Target, a DinB-like domain-containing protein from Actinomycetota: MYDLTRATDVASLATEHAVEYADLLLTDSPKLRQRPAPEVWSPLEYACHMRDVLFVQRERALAARRWDTPEATPMGRDERVEHDGYADQRPSDVGRQLRDAAQLFANVLDRLKDEDWERTLIYSFPQRQERSVRWLALHTLHELRHHLRDMHLQLDS

Starting binder, a nanobody numbered sequentially along its chain: QVQLVESGGGLVQPGGSLRLSCAASGFTLSKYLVNWYRQVPGQGLEWVTSIFTDGFTLYADSVKGRFTVSRDNPKSTVSLQMNSLKPEDTGVYYCMARDVRNIRDRHWGQGTQVTVSS

Backbone model:
């Protein structure tokens, strides 16, 4: 349950979280690439995922401005891990890319007018449901926070 | 001249409490994410907790439920309340402030010693 009144804070908070991700990716640790279990992503894989979530969520926000209640198709989160070779990417490149993705997402959010925040899209996860752009922004921040915790815990173990 | 200074360390018995402070001078801490780390003998530098500019917090599993981080932006301080202290909490505690608008704008304190021993 998100507090939709806080959606306008997301632009600055997303960039703040991205800086922390990028800093963790500079850690000289083999744990960056280690999955703690076969079904649990490594810190690097989580960072690649959040970079791509930021790009996808940016496009979804833009689509909601252009079209009435557009469909937000699934991003293919599991396929991307293999198809885009997350495990093989350079941590420093991913950190820079994640910061840029957050900045681009924030720019879209900062340019929304009051009525734009109330526009909706059909979001597929966890269930297909109509969601506002307010919700989309807060959900993006929620995901950033969730996986930043995962990265910290794995790098600390 | 910008500085970040930790204080409040000391010797305490197991089960005791300490309150660490991290104070900024020469810059405005309210625009900074603050991390606490500790240097534990034999284990290297360990992340303890983070507090974001909006007050959102994250904790390492080893301290969750026992430690509470908070910020006082008007006073340019961040505090770490440490309760139910254990011998494994012994170490030098550092705060680090990071400006989210400038990746090179990182400030480390010099550290404060916490010793938990009977």
């Amino acid at each position: 349950m998100y507090d939709l009144t806080r959606a306008t804070d997301v632009a600055s908070l997303a960039t703040e979280h991205a800086v922390e991700y990028a800093d963790l990716l500079l850690t000289d640790s083999p744990k960056l690439r280690q999955r703690p279990a076969p079904e649990v992503w490594s810190p690097l894989e989580y960072a690649c995922h959040m970079r791509d979530v930021l790009f996808v969520q940016r496009e979804r926000a833009l689509a909601a401005r252009r079209w009435d209640t557009p469909e937000a198709t699934p991003m293919g989160r599991d396929e991307r891990v293999e198809h885009d070779g997350y495990a093989d990417q350079r941590p420093s490149d991913v950190g820079r890319q994640l910061r840029d993705a957050a900045q681009l997402f924030a720019n879209v959010l900062d340019r929304l007018k009051d009525e734009d925040w109330e526009r909706t899209l059909i979001y597929s996860f966890p269930q297909r449901q109509e969601r506002s752009v307010r919700w989309l922004a807060l959900h993006t921040l929620h995901e950033l926070r969730h996986h930043l915790r995962d990265m910290h815990l794995q790098l600390d173990s | 001249q910008v500085q970040l200074v930790e204080s409040g360390g000391g010797l305490v018995q197991p089960g005791g409490s300490l309150r660490l402070s991290c104070a900024a001078s020469g810059f405005t801490l309210s625009k900074y994410l603050v991390n606490w780390y500790r240097q534990v003998p034999g284990q290297g530098l360990e992340w303890v907790t983070s507090i974001f500019t909006d007050g959102f917090t994250l904790y390492a599993d080893s301290v969750k439920g026992r430690f509470t981080v908070s910020r006082d932006n008007p006073k340019s301080t961040v505090s770490l309340q440490m309760n139910s202290l254990k011998p494994e909490d012994t170490g030098v505690y550092y705060c680090m402030a990071r400006d989210v608008r400038n990746i090179r704008d990182r400030h480390w304190g010099q550290g404060t010693q916490v010793t938990v021993s009977s």

The site is mostly helical. One stretch of the target, Leu13 to Leu26, presents the acids Glu16, Glu20 and Asp23 among nonpolar side chains. Another, Arg145 to Leu153, mixes arginines, leucines and a histidine. The nanobody meets them with its three binding loops, CDR1 to CDR3, and part of its framework. All structures and effects on binding here are computed, not measured. Each variant edits the working design, the best binder so far, and is compared with it.

F52L shrinks the binder's Phe52, a CDR2 residue lying against the target's Glu16, His17 and Leu148. Computed against the working design, the edit is strongly negative for binding. No reliable pose emerges, so Leu52 has no contacts to inspect. Leucine may be too small to span both stretches as the ring does.

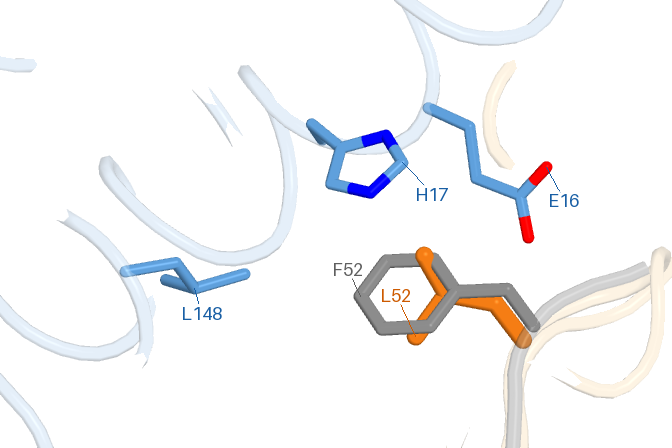
F52L near Glu16, His17 and Leu148, with the old side chain gray, the new one orange and target residues blue. Each close-up shows one of several predicted models, with close polar atoms joined by dashes; the text counts only contacts that most of the models share.

R106K alters Arg106 in CDR3, which forms a salt bridge with the target's Asp23. The predicted effect is that binding gets stronger, and Lys106 enters the working design. Lysine makes the same bridge, so the contacts do not explain the gain.

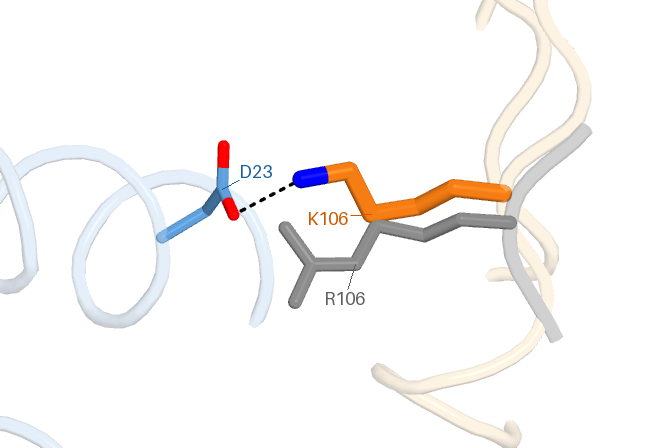
R106K beside the target's Asp23.

V100T puts a hydroxyl in place of a methyl on CDR3's Val100, which rests on the target's Glu16. In this variant, modelled recognition of the target is essentially intact. Threonine has valine's branched shape and likewise rests on Glu16, suggesting that polarity matters little here. Valine stays.

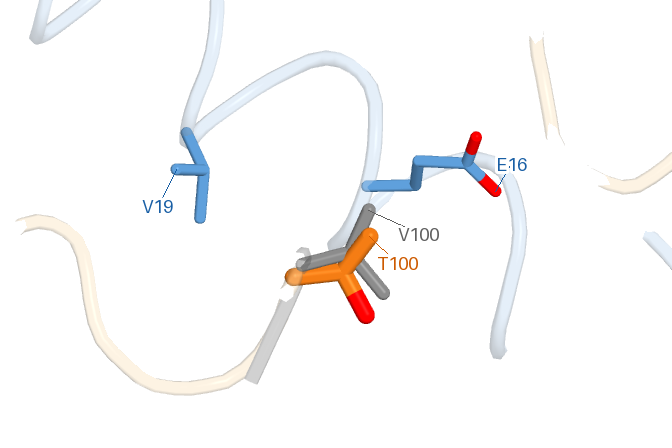
V100T with the target's Glu16 and Val19.

F52Y adds a hydroxyl to the ring that contacts the target's Glu16, His17 and Leu148. Following this edit, predicted binding is greatly reduced, and Phe52 stays. Tyrosine keeps those contacts, and also packs against and hydrogen-bonds to Glu20, so the loss is not obvious from the structure. The binder's Asn35 and Arg98 already engage that carboxylate, perhaps leaving another donor poorly accommodated.

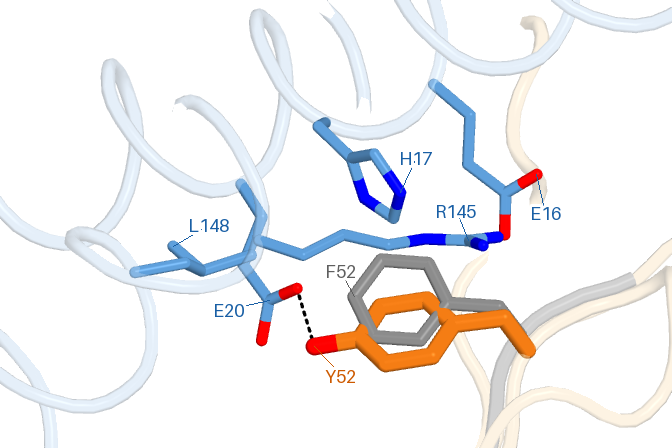
F52Y among the target's Glu16, His17, Glu20, Arg145 and Leu148.

R98L removes a CDR3 charge. Arg98 lies against the target's Val19 and Asp23 and forms salt bridges with Glu20 and Asp23. The computed result is positive for binding, and Leu98 is carried forward. Leucine gives up the bridges but keeps the packing, while the binder's Phe52 now reaches Glu20 and its Ile103 reaches Asp23. Salt bridges must repay the cost of stripping water from their charges, and a compact nonpolar group may be the better bargain here.

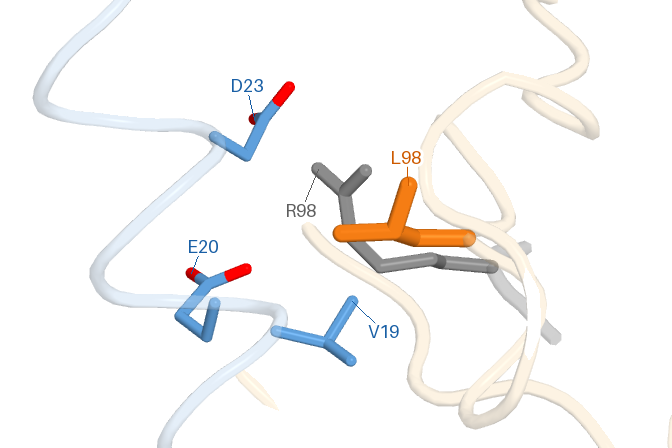
R98L facing the target's Val19, Glu20 and Asp23.

D54P replaces CDR2's Asp54, which touches the target's Leu13 and pairs with its Arg145. The expected effect is weaker binding, so the edit is dropped. Proline only grazes Leu13 and Glu16, and the binder's Asn35 loses its hydrogen bond to Glu20, although Ser50 gains one. The missing charge and a constrained backbone could both contribute.

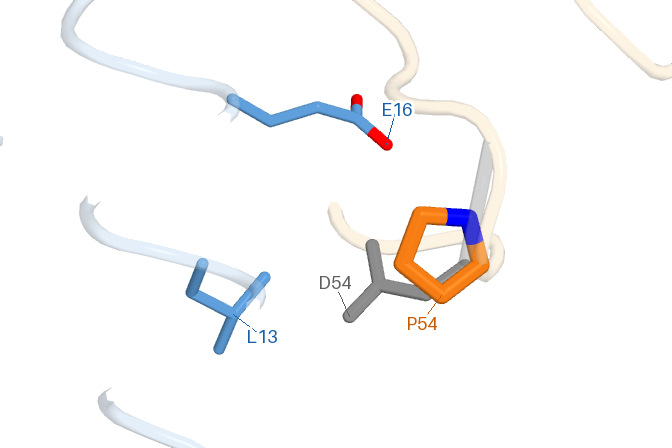
D54P near the target's Leu13 and Glu16, with the old binder superimposed on the new pose.

L58F enlarges Leu58, the CDR2 residue against the target's Leu148 and Arg149. Predicted recognition is about the same, and leucine is retained. The ring keeps these neighbors and extends to Arg145. There appears to be room for it, but the added contact brings no clear benefit.

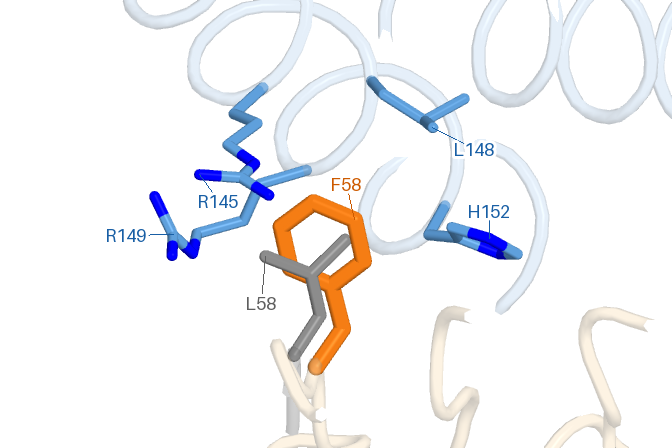
L58F with the target's Arg145, Leu148, Arg149 and His152.

L33F puts a ring at CDR1's Leu33, which sits against the target's Glu20. Following the edit, modelled binding is sharply reduced, and Leu33 stays. The complex has no dependable pose. A rigid ring may not fit the space that leucine occupies.

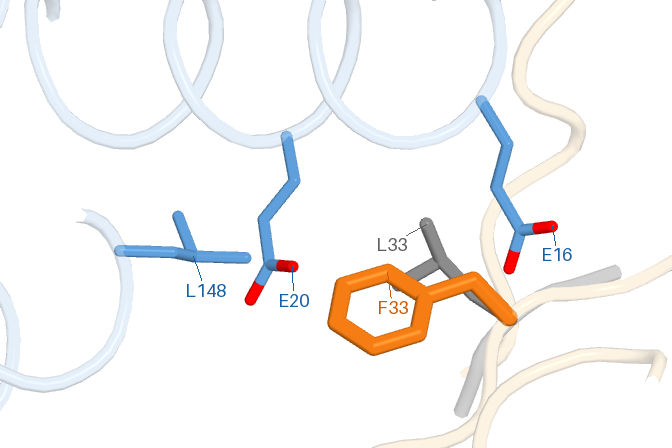
L33F near the target's Glu16, Glu20 and Leu148.

F56Y adds a hydroxyl to CDR2's Phe56, which lies on the target's Arg145. The computed outcome is flat for binding, and the edit is not kept. Tyrosine lies on Arg145 too. Either ring can offer a broad face to arginine, which probably makes them interchangeable.

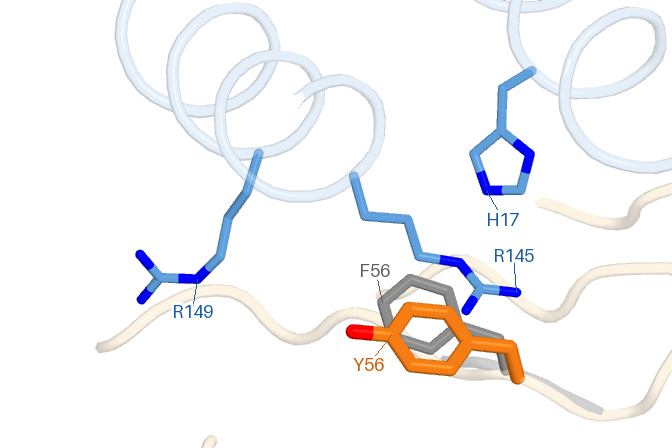
F56Y with the target's His17, Arg145 and Arg149.

L33Y gives the binder a polar aromatic in place of the leucine touching the target's Glu20. The predicted effect is that binding gets much weaker, leaving the working design unchanged. As with phenylalanine, no trustworthy pose is found, which points to the bulk the two rings share.

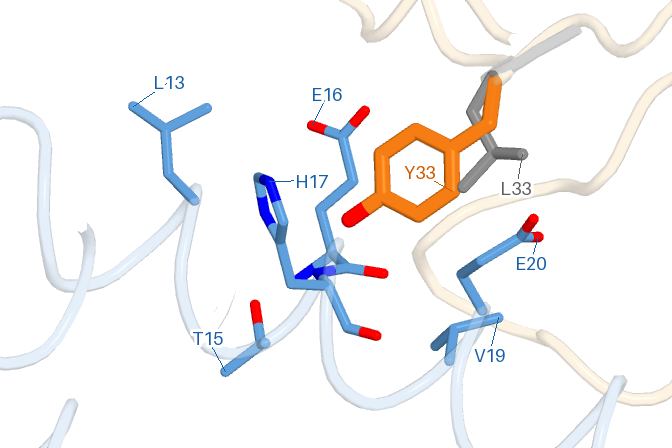
L33Y superimposed on the earlier design's pose, near the target's Leu13, Thr15, Glu16, His17, Val19 and Glu20.

F52Q substitutes a flexible amide for the binder's Phe52, now touching the target's Glu16, His17, Glu20 and Leu148. Modelled recognition is poorer, and the ring stays. Glutamine keeps contact with Glu16 and His17 and hydrogen-bonds to Glu20, but loses Leu148. The bond apparently cannot make up for the aromatic surface.

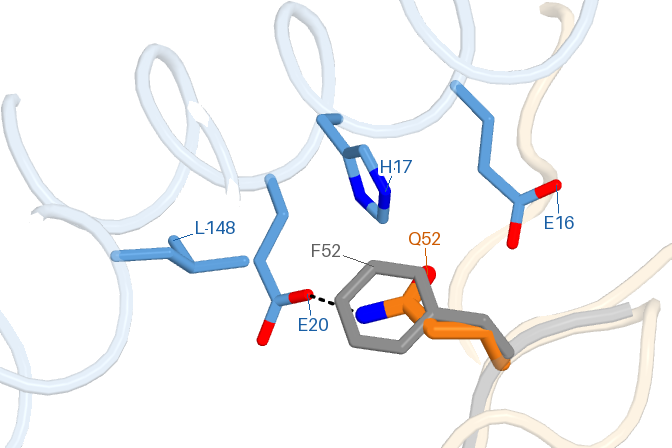
F52Q among the target's Glu16, His17, Glu20 and Leu148.

F52Y now modifies that same ring in a binder carrying Leu98. Following the edit, predicted binding is enhanced, and Tyr52 joins the working design. It keeps the ring's contacts and hydrogen-bonds to the target's Glu20. The framework also gains contacts, Trp47 with the target's Arg149 and Leu153, and Leu45's backbone with its Ser157. Only position 98 distinguishes this variant from the earlier F52Y, so the edit's value depends on that residue. Removing arginine plausibly frees Glu20 for the hydroxyl.

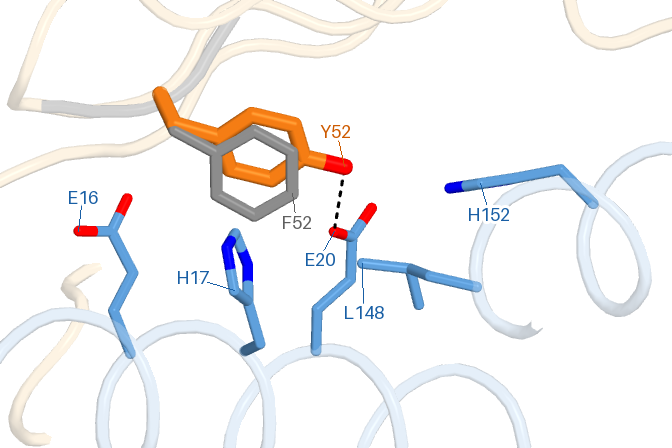
F52Y with the target's Glu16, His17, Glu20, Leu148 and His152.

T53S removes a methyl from CDR2's Thr53, which packs against the target's Glu16 and hydrogen-bonds to it through both backbone and side chain. The computed result is negative for binding, so threonine stays. Serine preserves the hydrogen bonds but not the packing. The methyl probably supplies useful surface and may steady the hydroxyl.

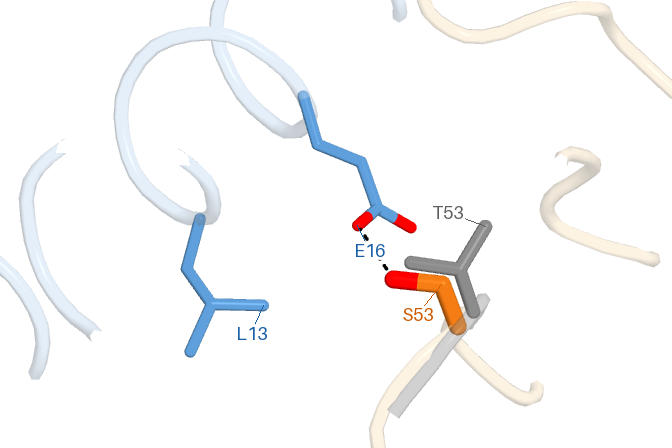
T53S beside the target's Leu13 and Glu16.

D54W places a large aromatic where the binder's Asp54 meets the target's Leu13 and Arg145. Binding is expected to get much weaker, and the edit is discarded. The nanobody adopts a different pose, with Trp54 against the target's Asp23 and Leu24. Tryptophan may not fit the original spot and, like proline, cannot form the salt bridge.

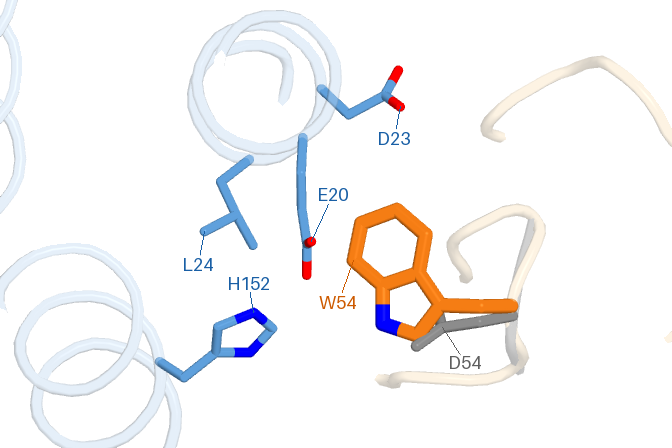
D54W with the target's Glu20, Asp23, Leu24 and His152, the old binder superimposed on the new pose.

L98F enlarges the CDR3 leucine resting on the target's Val19 and Asp23. In this variant, predicted recognition is far poorer, and Leu98 remains. Phenylalanine keeps both contacts and adds Glu20, while the binder's Lys106 stops packing against Asp23. The ring may crowd these acids, suggesting that shape matters as well as nonpolar character.

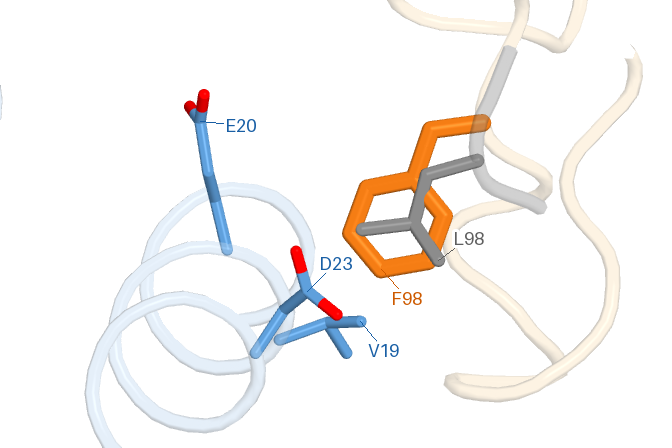
L98F facing the target's Val19, Glu20 and Asp23.

S50F replaces CDR2's small Ser50, which only brushes the target's Glu20 and His152. Following the edit, computed binding is greatly reduced, and serine is kept. No convincing pose results. Light contact need not mean spare room, and the ring probably obstructs the approach of the two surfaces.

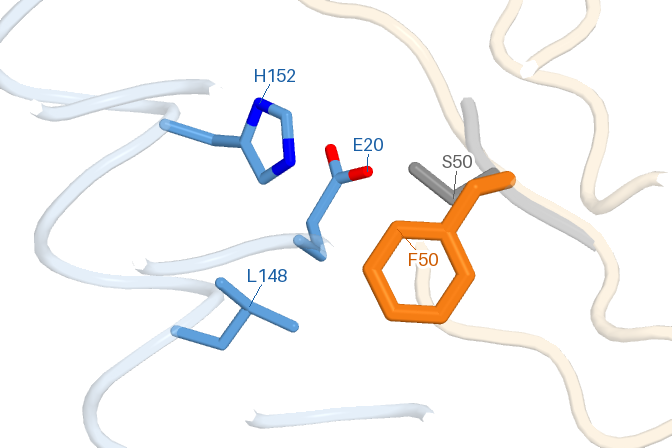
S50F near the target's Glu20, Leu148 and His152.

L33A trims the CDR1 leucine lying against the target's Glu20. The modelled outcome is negative for binding, and the edit is set aside. Alanine scarcely reaches Glu16 and Glu20, and hydrogen bonds from the binder's Asn35 to Glu20 and Leu45 to Ser157 disappear. Together with the aromatic variants, this suggests a space sized for leucine.

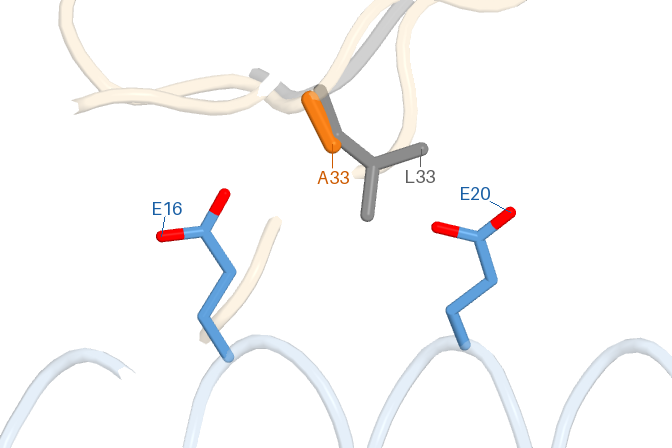
L33A beside the target's Glu16 and Glu20.

Y59I changes CDR2's Tyr59, whose backbone hydrogen-bonds to the target's Arg149. Binding is predicted to get neither stronger nor weaker, so tyrosine stays. Isoleucine makes the same bond, as might be expected of a main-chain contact.

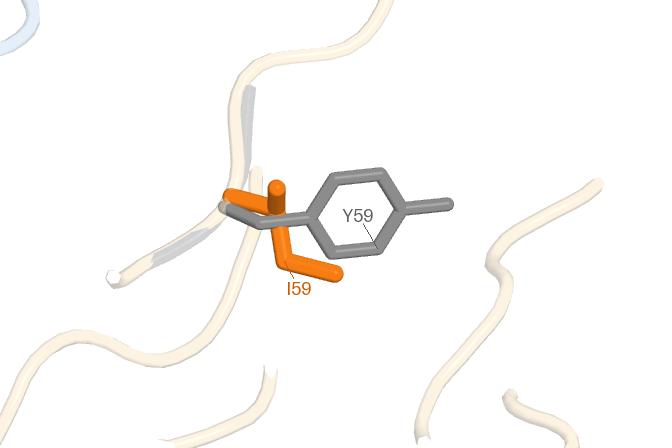
Y59I, with no target residue close enough to be drawn.

The best design overall carries F52Y/R98L/R106K. It has a confidently modelled interface and is predicted to bind far better than the start.

Final sequence: QVQLVESGGGLVQPGGSLRLSCAASGFTLSKYLVNWYRQVPGQGLEWVTSIYTDGFTLYADSVKGRFTVSRDNPKSTVSLQMNSLKPEDTGVYYCMALDVRNIRDKHWGQGTQVTVSS

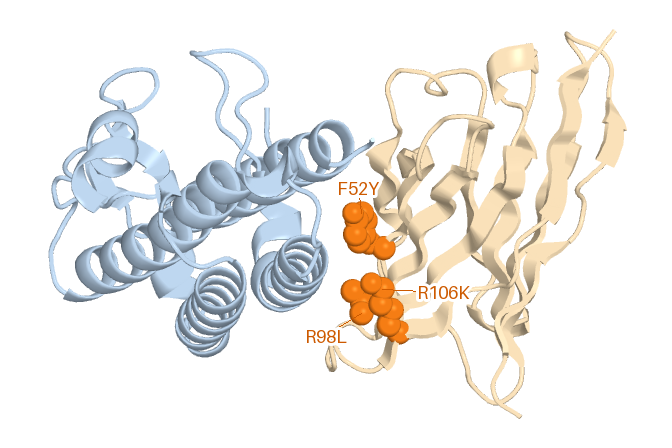
The final complex, with the target pale blue, the binder pale orange and side chains that differ from the start as orange spheres.

Against this target, the predictions favor a closely fitted surface around Glu16 and Glu20. The binder's position 52 needs an aromatic ring reaching across to the target's Leu148, preferably tyrosine bonded to Glu20, provided position 98 holds leucine in place of arginine. Leucine also suits position 33, while position 50 is best left as a small serine. Threonine at 53 both bonds to and packs against Glu16. Charge is favored at 54, where aspartate meets the target's Arg145, and at 106, where lysine meets its Asp23. Positions 56, 58, 59 and 100 tolerate the substitutions tried, without clear gain.

The predictions argue against rings at 33, 50 and 98, trimming 33 or 53, losing the ring at 52, and proline or tryptophan at 54. They also warn against pairing Tyr52 with Arg98, since an added hydrogen bond to Glu20 appears to help only with suitable neighbors.